The target is 50S ribosomal protein L7ae from Eubacteriales.

Target sequence: MIYWQNKWREIVFNKIYGFLGLAAKAGQVVSGDDTCERAIRSGKAKLVIVAEDATDNTKKKFNNICMHKKVDIVFYGKKELLGKYIGKDVRSVLTITNEGFAARLRELTQSSRVENGGE

Starting binder sequence: NRRFRATVDVLLRFVAGDPGLAALTARLRRAARRRDRREQYRVLSYLRDEVPEPEVRAIGAFLIKMLRAQ

Backbone model:
């Protein structure tokens, strides 16, 4: 059980941060509270990623904006790692502005929760 | 294009664990440095259409658009 869960987490975890770095280098990631809000409101946002350790106020704010603007939102990662892998300081919120990259990240963050269920 | 080349460099690190994809990406990087657009399109079309990895396919599609905009 532990072997299977650790194996899946490491495979998916590395790929997600690696692909975020790739998307950021391609110019398809914006980050930070105000910048992400503008991207959502202007229709450029394809996926919003909020760090799991972001403040409750930040999570609520972006969940509400994304619901209103019908933009996909996921909660993934740690703010320090999100910032590191996109070549920035700490970042609680990222926004993906390309649909192809967003689609891949939606799939990757969904599959990171693969569990061997009980019965 | 500086962003194009930077993205190809990061792609090379992303696929480093797959020798075939690493070789294709290095071939793309060489073509970009020589400004050989036909070779760049050839490699990028293969990455977009033929490789099984969906993340690589997404990057191939994006880089073709970026190349066309140059």
């Amino acid at each position: 059980m532990i072997y299977w869960q650790n194996k899946w987490r490491e495979i998916v975890f590395n790929k997600i941060y690696g692909f975020l770095g790739l998307a950021a280098k391609a110019g398809q990631v914006v980050s930070g509270d105000d910048t992400c809000e503008r991207a959502i409101r202007s229709g450029k946002a394809k996926l919003v990623i909020v760090a799991e350790d972001a403040t409750d106020n930040t999570k609520k704010k972006f969940n509400n904006i994304c619901m209103h603007k019908k933009v996909d939102i996921v909660f993934y990662g740690k703010k320090e790692l999100l910032g590191k892998y996109i070549g920035k300081d700490v970042r609680s919120v990222l926004t993906i502005t390309n649909e192809g990259f967003a689609a891949r990240l939606r799939e990757l963050t969904q599959s990171s929760r693969v569990e061997n269920g009980g019965e | 294009n500086r962003r194009f080349r930077a993205t190809v460099d990061v792609l090379l690190r992303f696929v480093a664990g797959d020798p075939g994809l690493a070789a294709l990406t290095a071939r793309l990087r060489r073509a970009a440095r020589r400004r050989d657009r036909r070779e760049q399109y050839r490699v990028l079309s293969y990455l977009r259409d033929e490789v099984p990895e969906p993340e690589v396919r997404a990057i191939g599609a994006f880089l073709i658009k970026m190349l066309r905009a140059q």

All structures and binding changes described here are computational predictions, not experimental observations.

The first step, Asp18Glu in the binder, scores far below the starting design. Asp18 lies in a loop with no stable contact to the target, and the variant cannot be placed reliably on it. The contacts do not explain why one extra methylene costs so much.

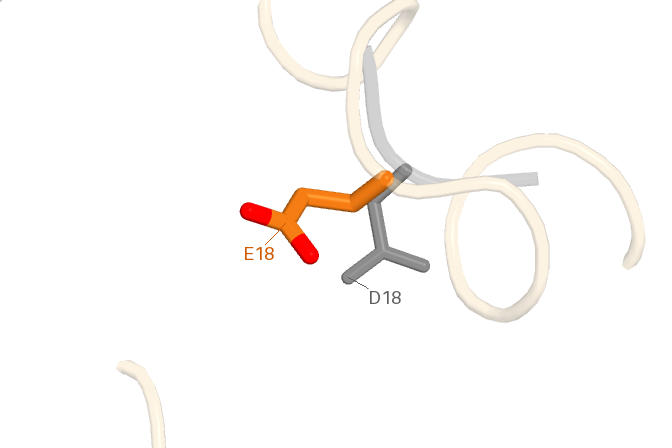
Asp18Glu, with the old side chain gray and the new one orange; target residues, blue in the close-ups, are too distant to appear here. Only one of the repeated predictions is pictured each time, with dashes for its possible hydrogen bonds; a bond that most other predictions lack is treated as absent in the text.

Ile59Val, in binder helix 4, ranks higher than the start and becomes the current lead. Valine keeps isoleucine's contacts with target Phe19, Leu22 and Phe101, so the smaller branched side chain may fit this hydrophobic patch more comfortably. The gain comes even though binder Thr7 loses its hydrogen bond to the backbone of target Lys25.

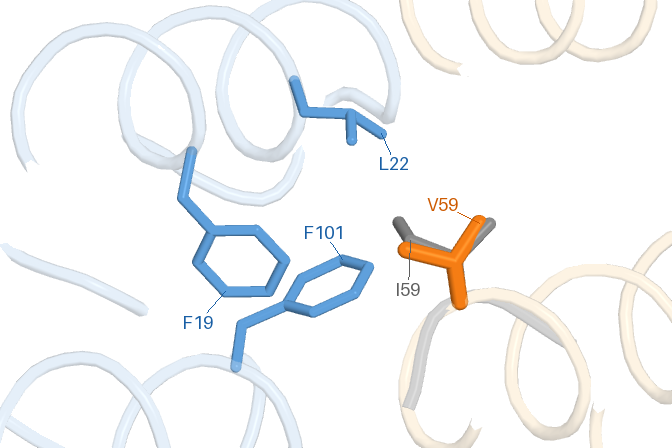
Ile59Val beside target Phe19, Leu22 and Phe101.

Pro54Tyr is predicted to be strongly deleterious relative to the current lead. The proline, in helix 4, rests against target Arg104, whereas the tyrosine variant has no dependable binding arrangement. The large ring may be hard to accommodate, or proline's rigidity may help shape this end of the helix.

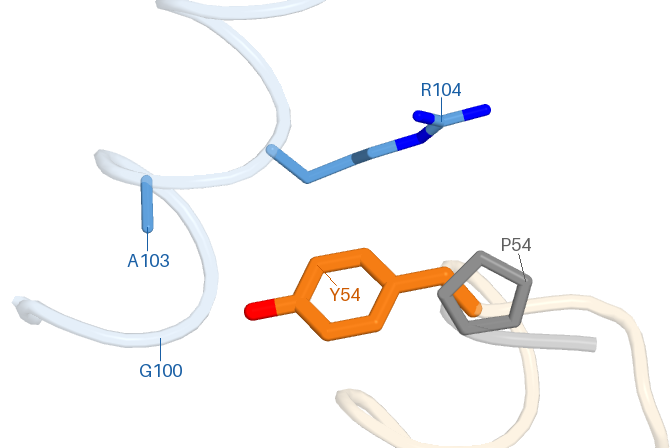
Pro54Tyr with target Gly100, Ala103 and Arg104.

The next step, Glu55Tyr/Val59Leu, ranks far lower than the current lead. Binder Glu55 forms salt bridges with target Lys15 and Arg104 and touches Phe19 and Leu108, while binder Val59 sits on the neighboring hydrophobic patch. The variant's placement is uncertain. Losing the negative charge is a plausible cause, but its effect cannot be separated from that of the differently shaped leucine.

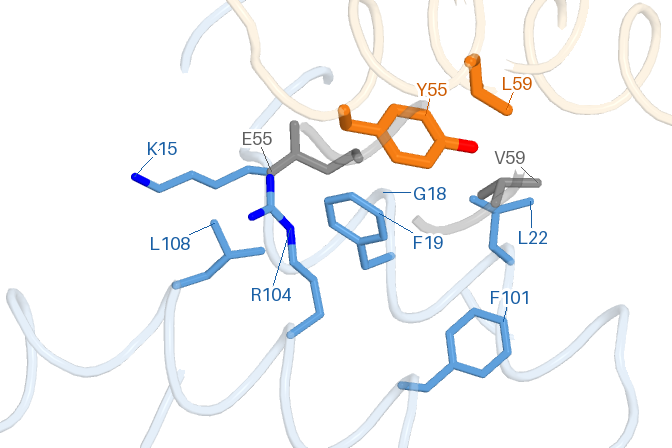
Glu55Tyr/Val59Leu amid target Lys15, Phe19, Leu22, Phe101, Arg104 and Leu108.

Val10Ile/Pro54Glu is computed to be highly unfavorable. In the current lead, Val10 of helix 1 lies against target Leu22 and Lys25, and binder Pro54 meets target Arg104. No trustworthy complex emerges for the variant. Added bulk at position 10, loss of the proline, or both could be responsible.

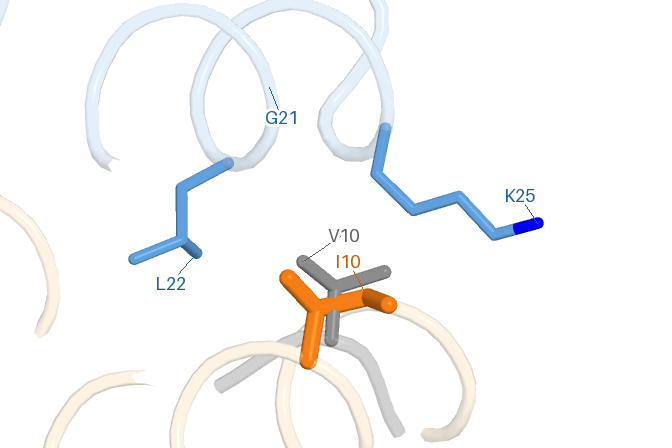
Val10Ile near target Gly21, Leu22 and Lys25.

With Val10Asp/Phe14Leu, the design is predicted to bind much more weakly, and its position on the target is again unresolved. Binder Phe14, also in helix 1, ordinarily covers target Lys15, Gly18, Phe19 and Leu22. Leucine offers less surface there, while aspartate brings a charge toward the nonpolar target Leu22. Either could undermine the packing of this helix.

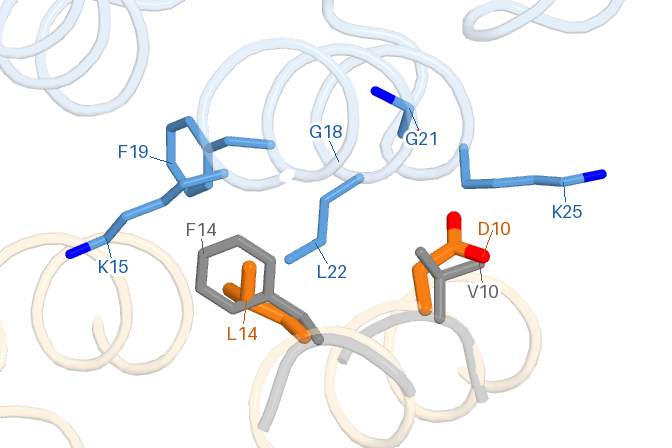
Val10Asp/Phe14Leu overlaid on the earlier design's pose, with target Lys15, Gly18, Phe19, Gly21, Leu22 and Lys25.

Thr7Leu/Phe62Val scores far below the current lead. In helix 1, leucine packs against target Lys25 and Ala26, which threonine only grazes. In helix 4, valine retains phenylalanine's contacts with target Ala26 and Phe101 but no longer reaches Gln28. Binder Arg3 also loses its packing with target Ala26 and Gly27, as does binder Glu55 with target Leu108, suggesting that the pair disturbs how both helices sit.

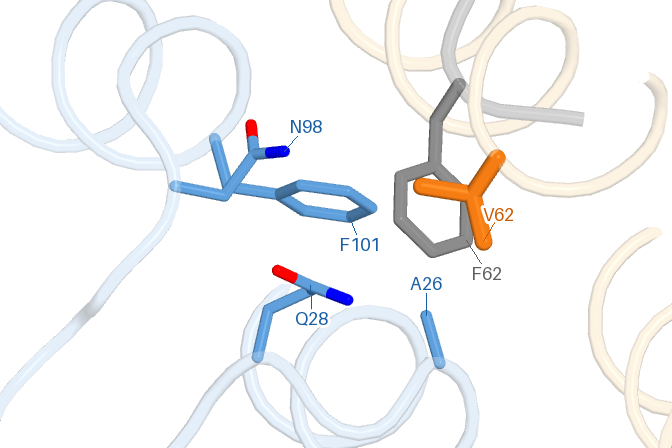
Phe62Val with target Ala26, Gln28, Asn98 and Phe101.

Ala6Arg/Ala58Ile is predicted to bind more tightly, and both substitutions join Val59 in the current lead. Arg6, in helix 1, touches target Lys25 just as alanine does. In helix 4, Ala58 reaches only target Phe101, but isoleucine extends to Phe19, Gly100 and Arg104 as well. This broader packing is a likely contributor, although neither substitution is tested alone. Elsewhere, binder Thr7 regains its hydrogen bond, while Glu55 parts from target Leu108 and Val59 from target Phe19.

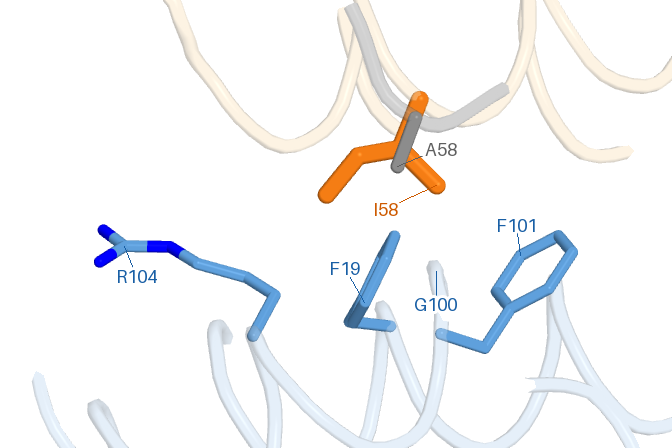
Ala58Ile among target Phe19, Gly100, Phe101 and Arg104.

Arg3His, in helix 1, ranks far lower than this new lead. Arginine hydrogen-bonds to the backbone of target Lys25 and lies along Ala26 and Gly27. Histidine preserves the bond and the Ala26 contact but falls short of Gly27, and binder Glu55 loses its salt bridge to target Lys15. The hydrogen bond alone appears insufficient.

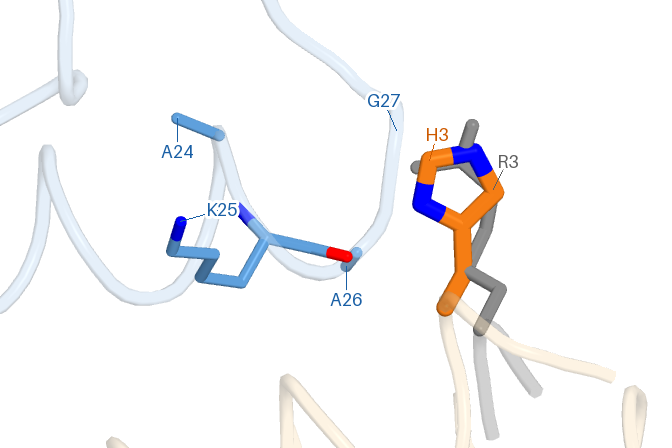
Arg3His next to target Ala24, Lys25, Ala26 and Gly27.

At the same position, Arg3Leu is computed to be unfavorable, though less severely. Leucine keeps only the contact with target Ala26, and neither it nor binder Thr7 bonds to the backbone of target Lys25. Both replacements miss target Gly27, which suggests that arginine's reach matters.

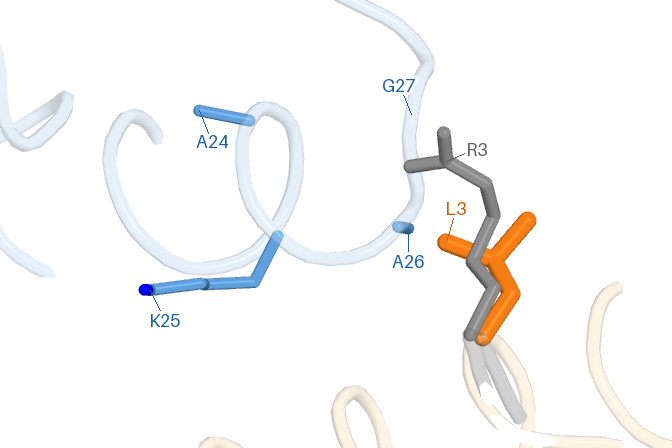
Arg3Leu alongside the target segment from Ala24 to Gly27.

Phe14Tyr/Phe62Tyr, which adds a hydroxyl to each ring, is predicted to be strongly deleterious. Tyr62 gains hydrogen bonds to target Gln28 and the Ala26 backbone but stops packing against Ala26. Binder Tyr14 and Glu55 both lose packing with target Lys15. New hydrogen bonds need not pay off: they may fail to offset disturbed packing and the cost of stripping water from the hydroxyls.

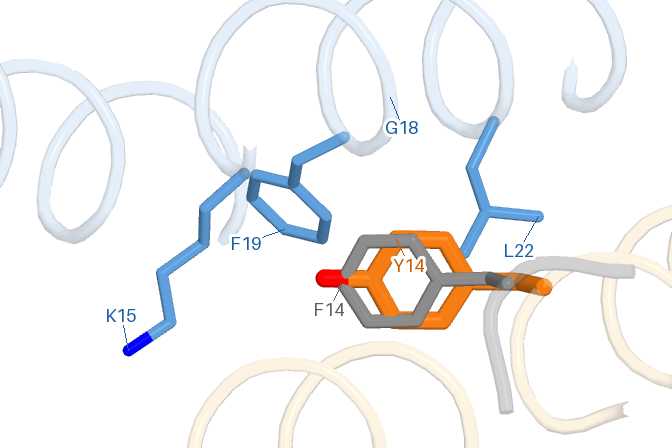
Phe14Tyr facing target Lys15, Gly18, Phe19 and Leu22.

Val10Ala scores above the current lead and is carried forward. Alanine still touches target Leu22 and Lys25, so a methyl group seems sufficient and may let helix 1 settle closer. That would fit the poor results of the pairs containing Ile10 or Asp10. The gain survives two apparent drawbacks: binder Thr7 loses its hydrogen bond again, and binder Arg13 now lies near the similarly charged target Lys25.

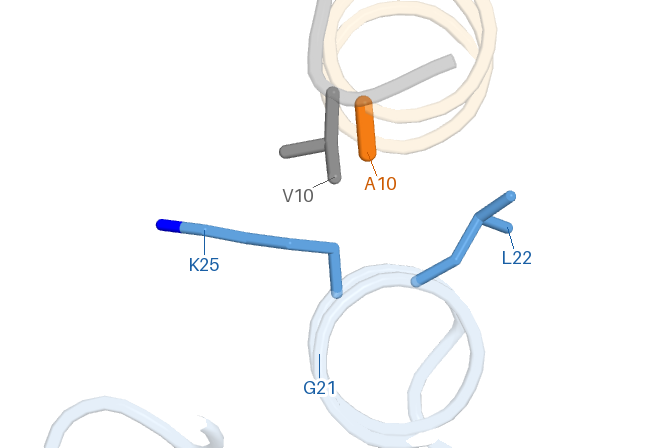
Val10Ala with target Gly21, Leu22 and Lys25.

Arg13Trp, in helix 1, is predicted to be neutral and is not kept. It removes the positive charge near target Lys25 and adds contact with target Gly18, but binder Leu11 loses touch with target Leu22. These changes may cancel out.

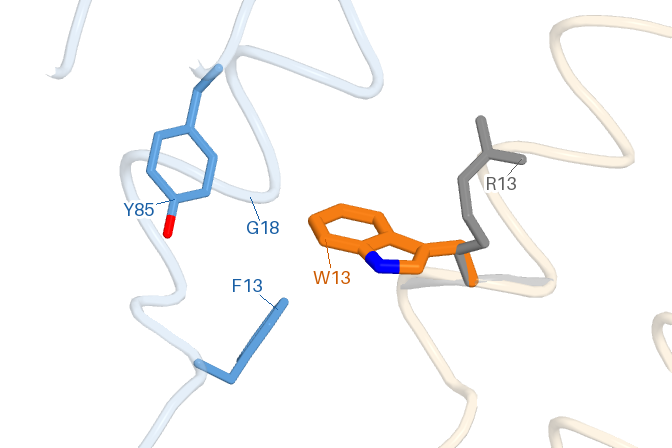
Arg13Trp with target Phe13, Gly18 and Tyr85, the old binder overlaid on the new pose.

Ala69Arg ranks about level with the current lead, which stays in place. Neither side chain makes lasting contact with the target from this end of helix 4, consistent with the lack of effect.

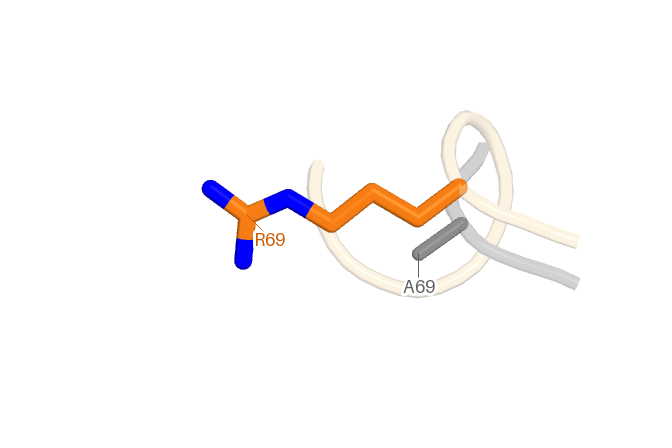
Ala69Arg, with no target residue near enough to draw.

The following step, Met66Arg, also scores about the same and is left out. Methionine at this helix 4 position has no persistent target contact, and arginine merely brushes target Ala26 and Gln28, probably too lightly to matter.

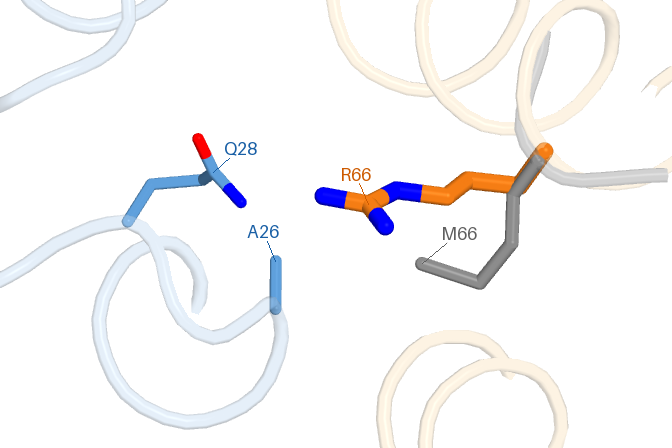
Met66Arg near target Ala26 and Gln28.

Ile58Glu/Phe62Ile is predicted to bind far more weakly. Glutamate retains contact with target Gly100 and Phe101 but loses Phe19 and Arg104, while Ile62 keeps target Gln28 and Phe101 but loses Ala26. Binder Glu55 also stops packing against target Lys15. On the binder, a restored Thr7 hydrogen bond, a Met66 contact with target Ala26 and relief of the Arg13 charge pairing do not compensate. Poorer nonpolar coverage around target Phe101 is a reasonable explanation, with each substitution's share unknown.

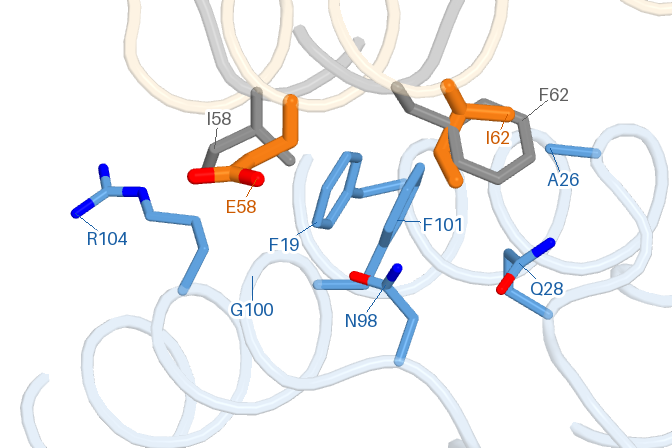
Ile58Glu/Phe62Ile with target Phe19, Ala26, Gln28, Gly100, Phe101 and Arg104.

Arg3Leu/Arg13Asp is computed to be neutral, leaving the current lead unchanged. Leu3 again gives up the hydrogen bond to target Lys25 and the contact with Gly27, but binder Arg6 now bonds to that lysine's backbone. Asp13 removes the like-charge pairing without forming a stable contact. Either effect might offset the cost Arg3Leu carries alone, although that cost comes from an earlier lead.

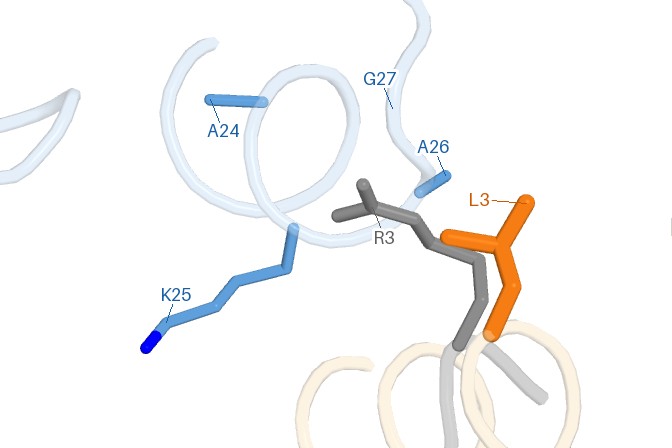
Arg3Leu beside target Ala24, Lys25, Ala26 and Gly27.

Arg68Glu scores on a par with the current lead and is not adopted. Neither residue engages the target from this helix 4 site, which probably explains why a charge reversal is tolerated.

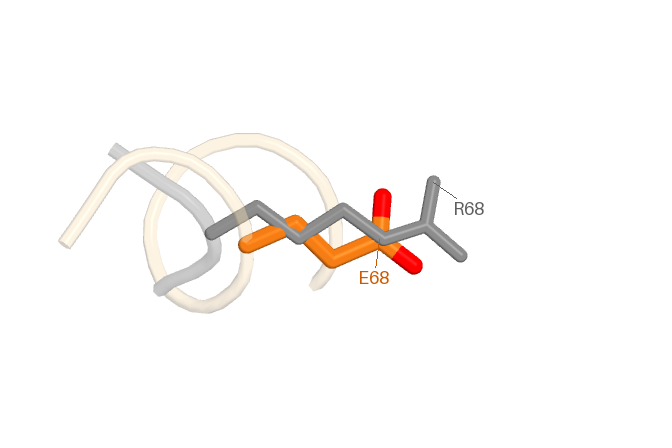
Arg68Glu, with no target residue within drawing range.

Val59Ala is predicted to be neutral, so valine stays. Valine contacts target Leu22 and Phe101, whereas alanine only skims Leu22. With binder Ile58 covering target Phe19 and Phe101, position 59 may have little packing left to supply.

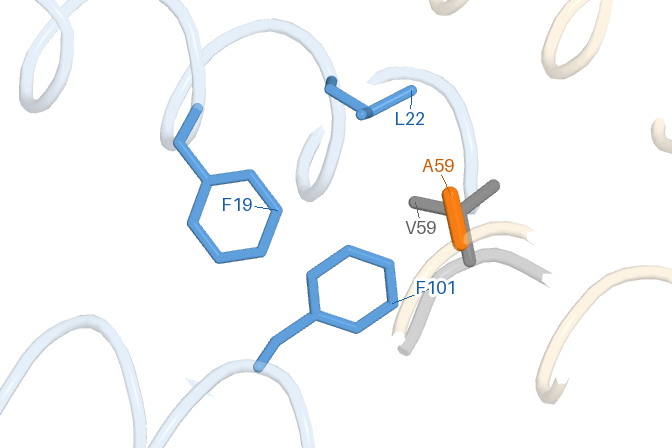
Val59Ala with target Phe19, Leu22 and Phe101.

The best design overall carries Ala6Arg/Val10Ala/Ala58Ile/Ile59Val. It ranks far higher than the start, and its interface is predicted with confidence.

Final binder sequence: NRRFRRTVDALLRFVAGDPGLAALTARLRRAARRRDRREQYRVLSYLRDEVPEPEVRIVGAFLIKMLRAQ

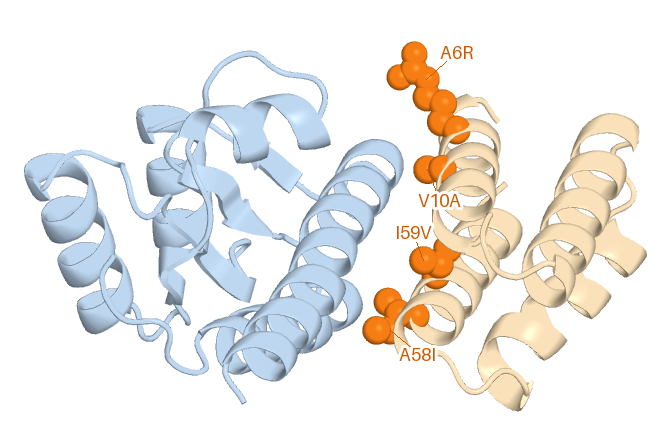
The whole final complex, with the target pale blue, the binder pale orange and the side chains of Ala6Arg/Val10Ala/Ala58Ile/Ile59Val as orange spheres.

The predictions favor a binder whose helices 1 and 4 cover the hydrophobic surface formed by target Phe19, Leu22 and Phe101, with side-chain size matched to each site. Binder position 10 does best with alanine, and position 59 prefers valine to isoleucine while tolerating alanine. A larger nonpolar residue appears to suit position 58, although Ile58 arrives only together with Arg6. Phenylalanine remains the preferred choice at 14 and 62, with the caveat that all its replacements are tested in pairs.

Around this core, the predictions favor keeping binder Arg3 against the target segment from Lys25 to Gly27, Pro54 against target Arg104, and an acidic Glu55 paired with target Lys15 and Arg104. Binder positions 13, 66, 68 and 69 tolerate the substitutions tried but gain nothing from them. The variants to avoid are those that put a charge at 10 or 58, shrink or hydroxylate the phenylalanines, replace Pro54 or Glu55, or remove Arg3 without compensation. Loop residue Asp18 is also best retained, even though it makes no stable contact with the target.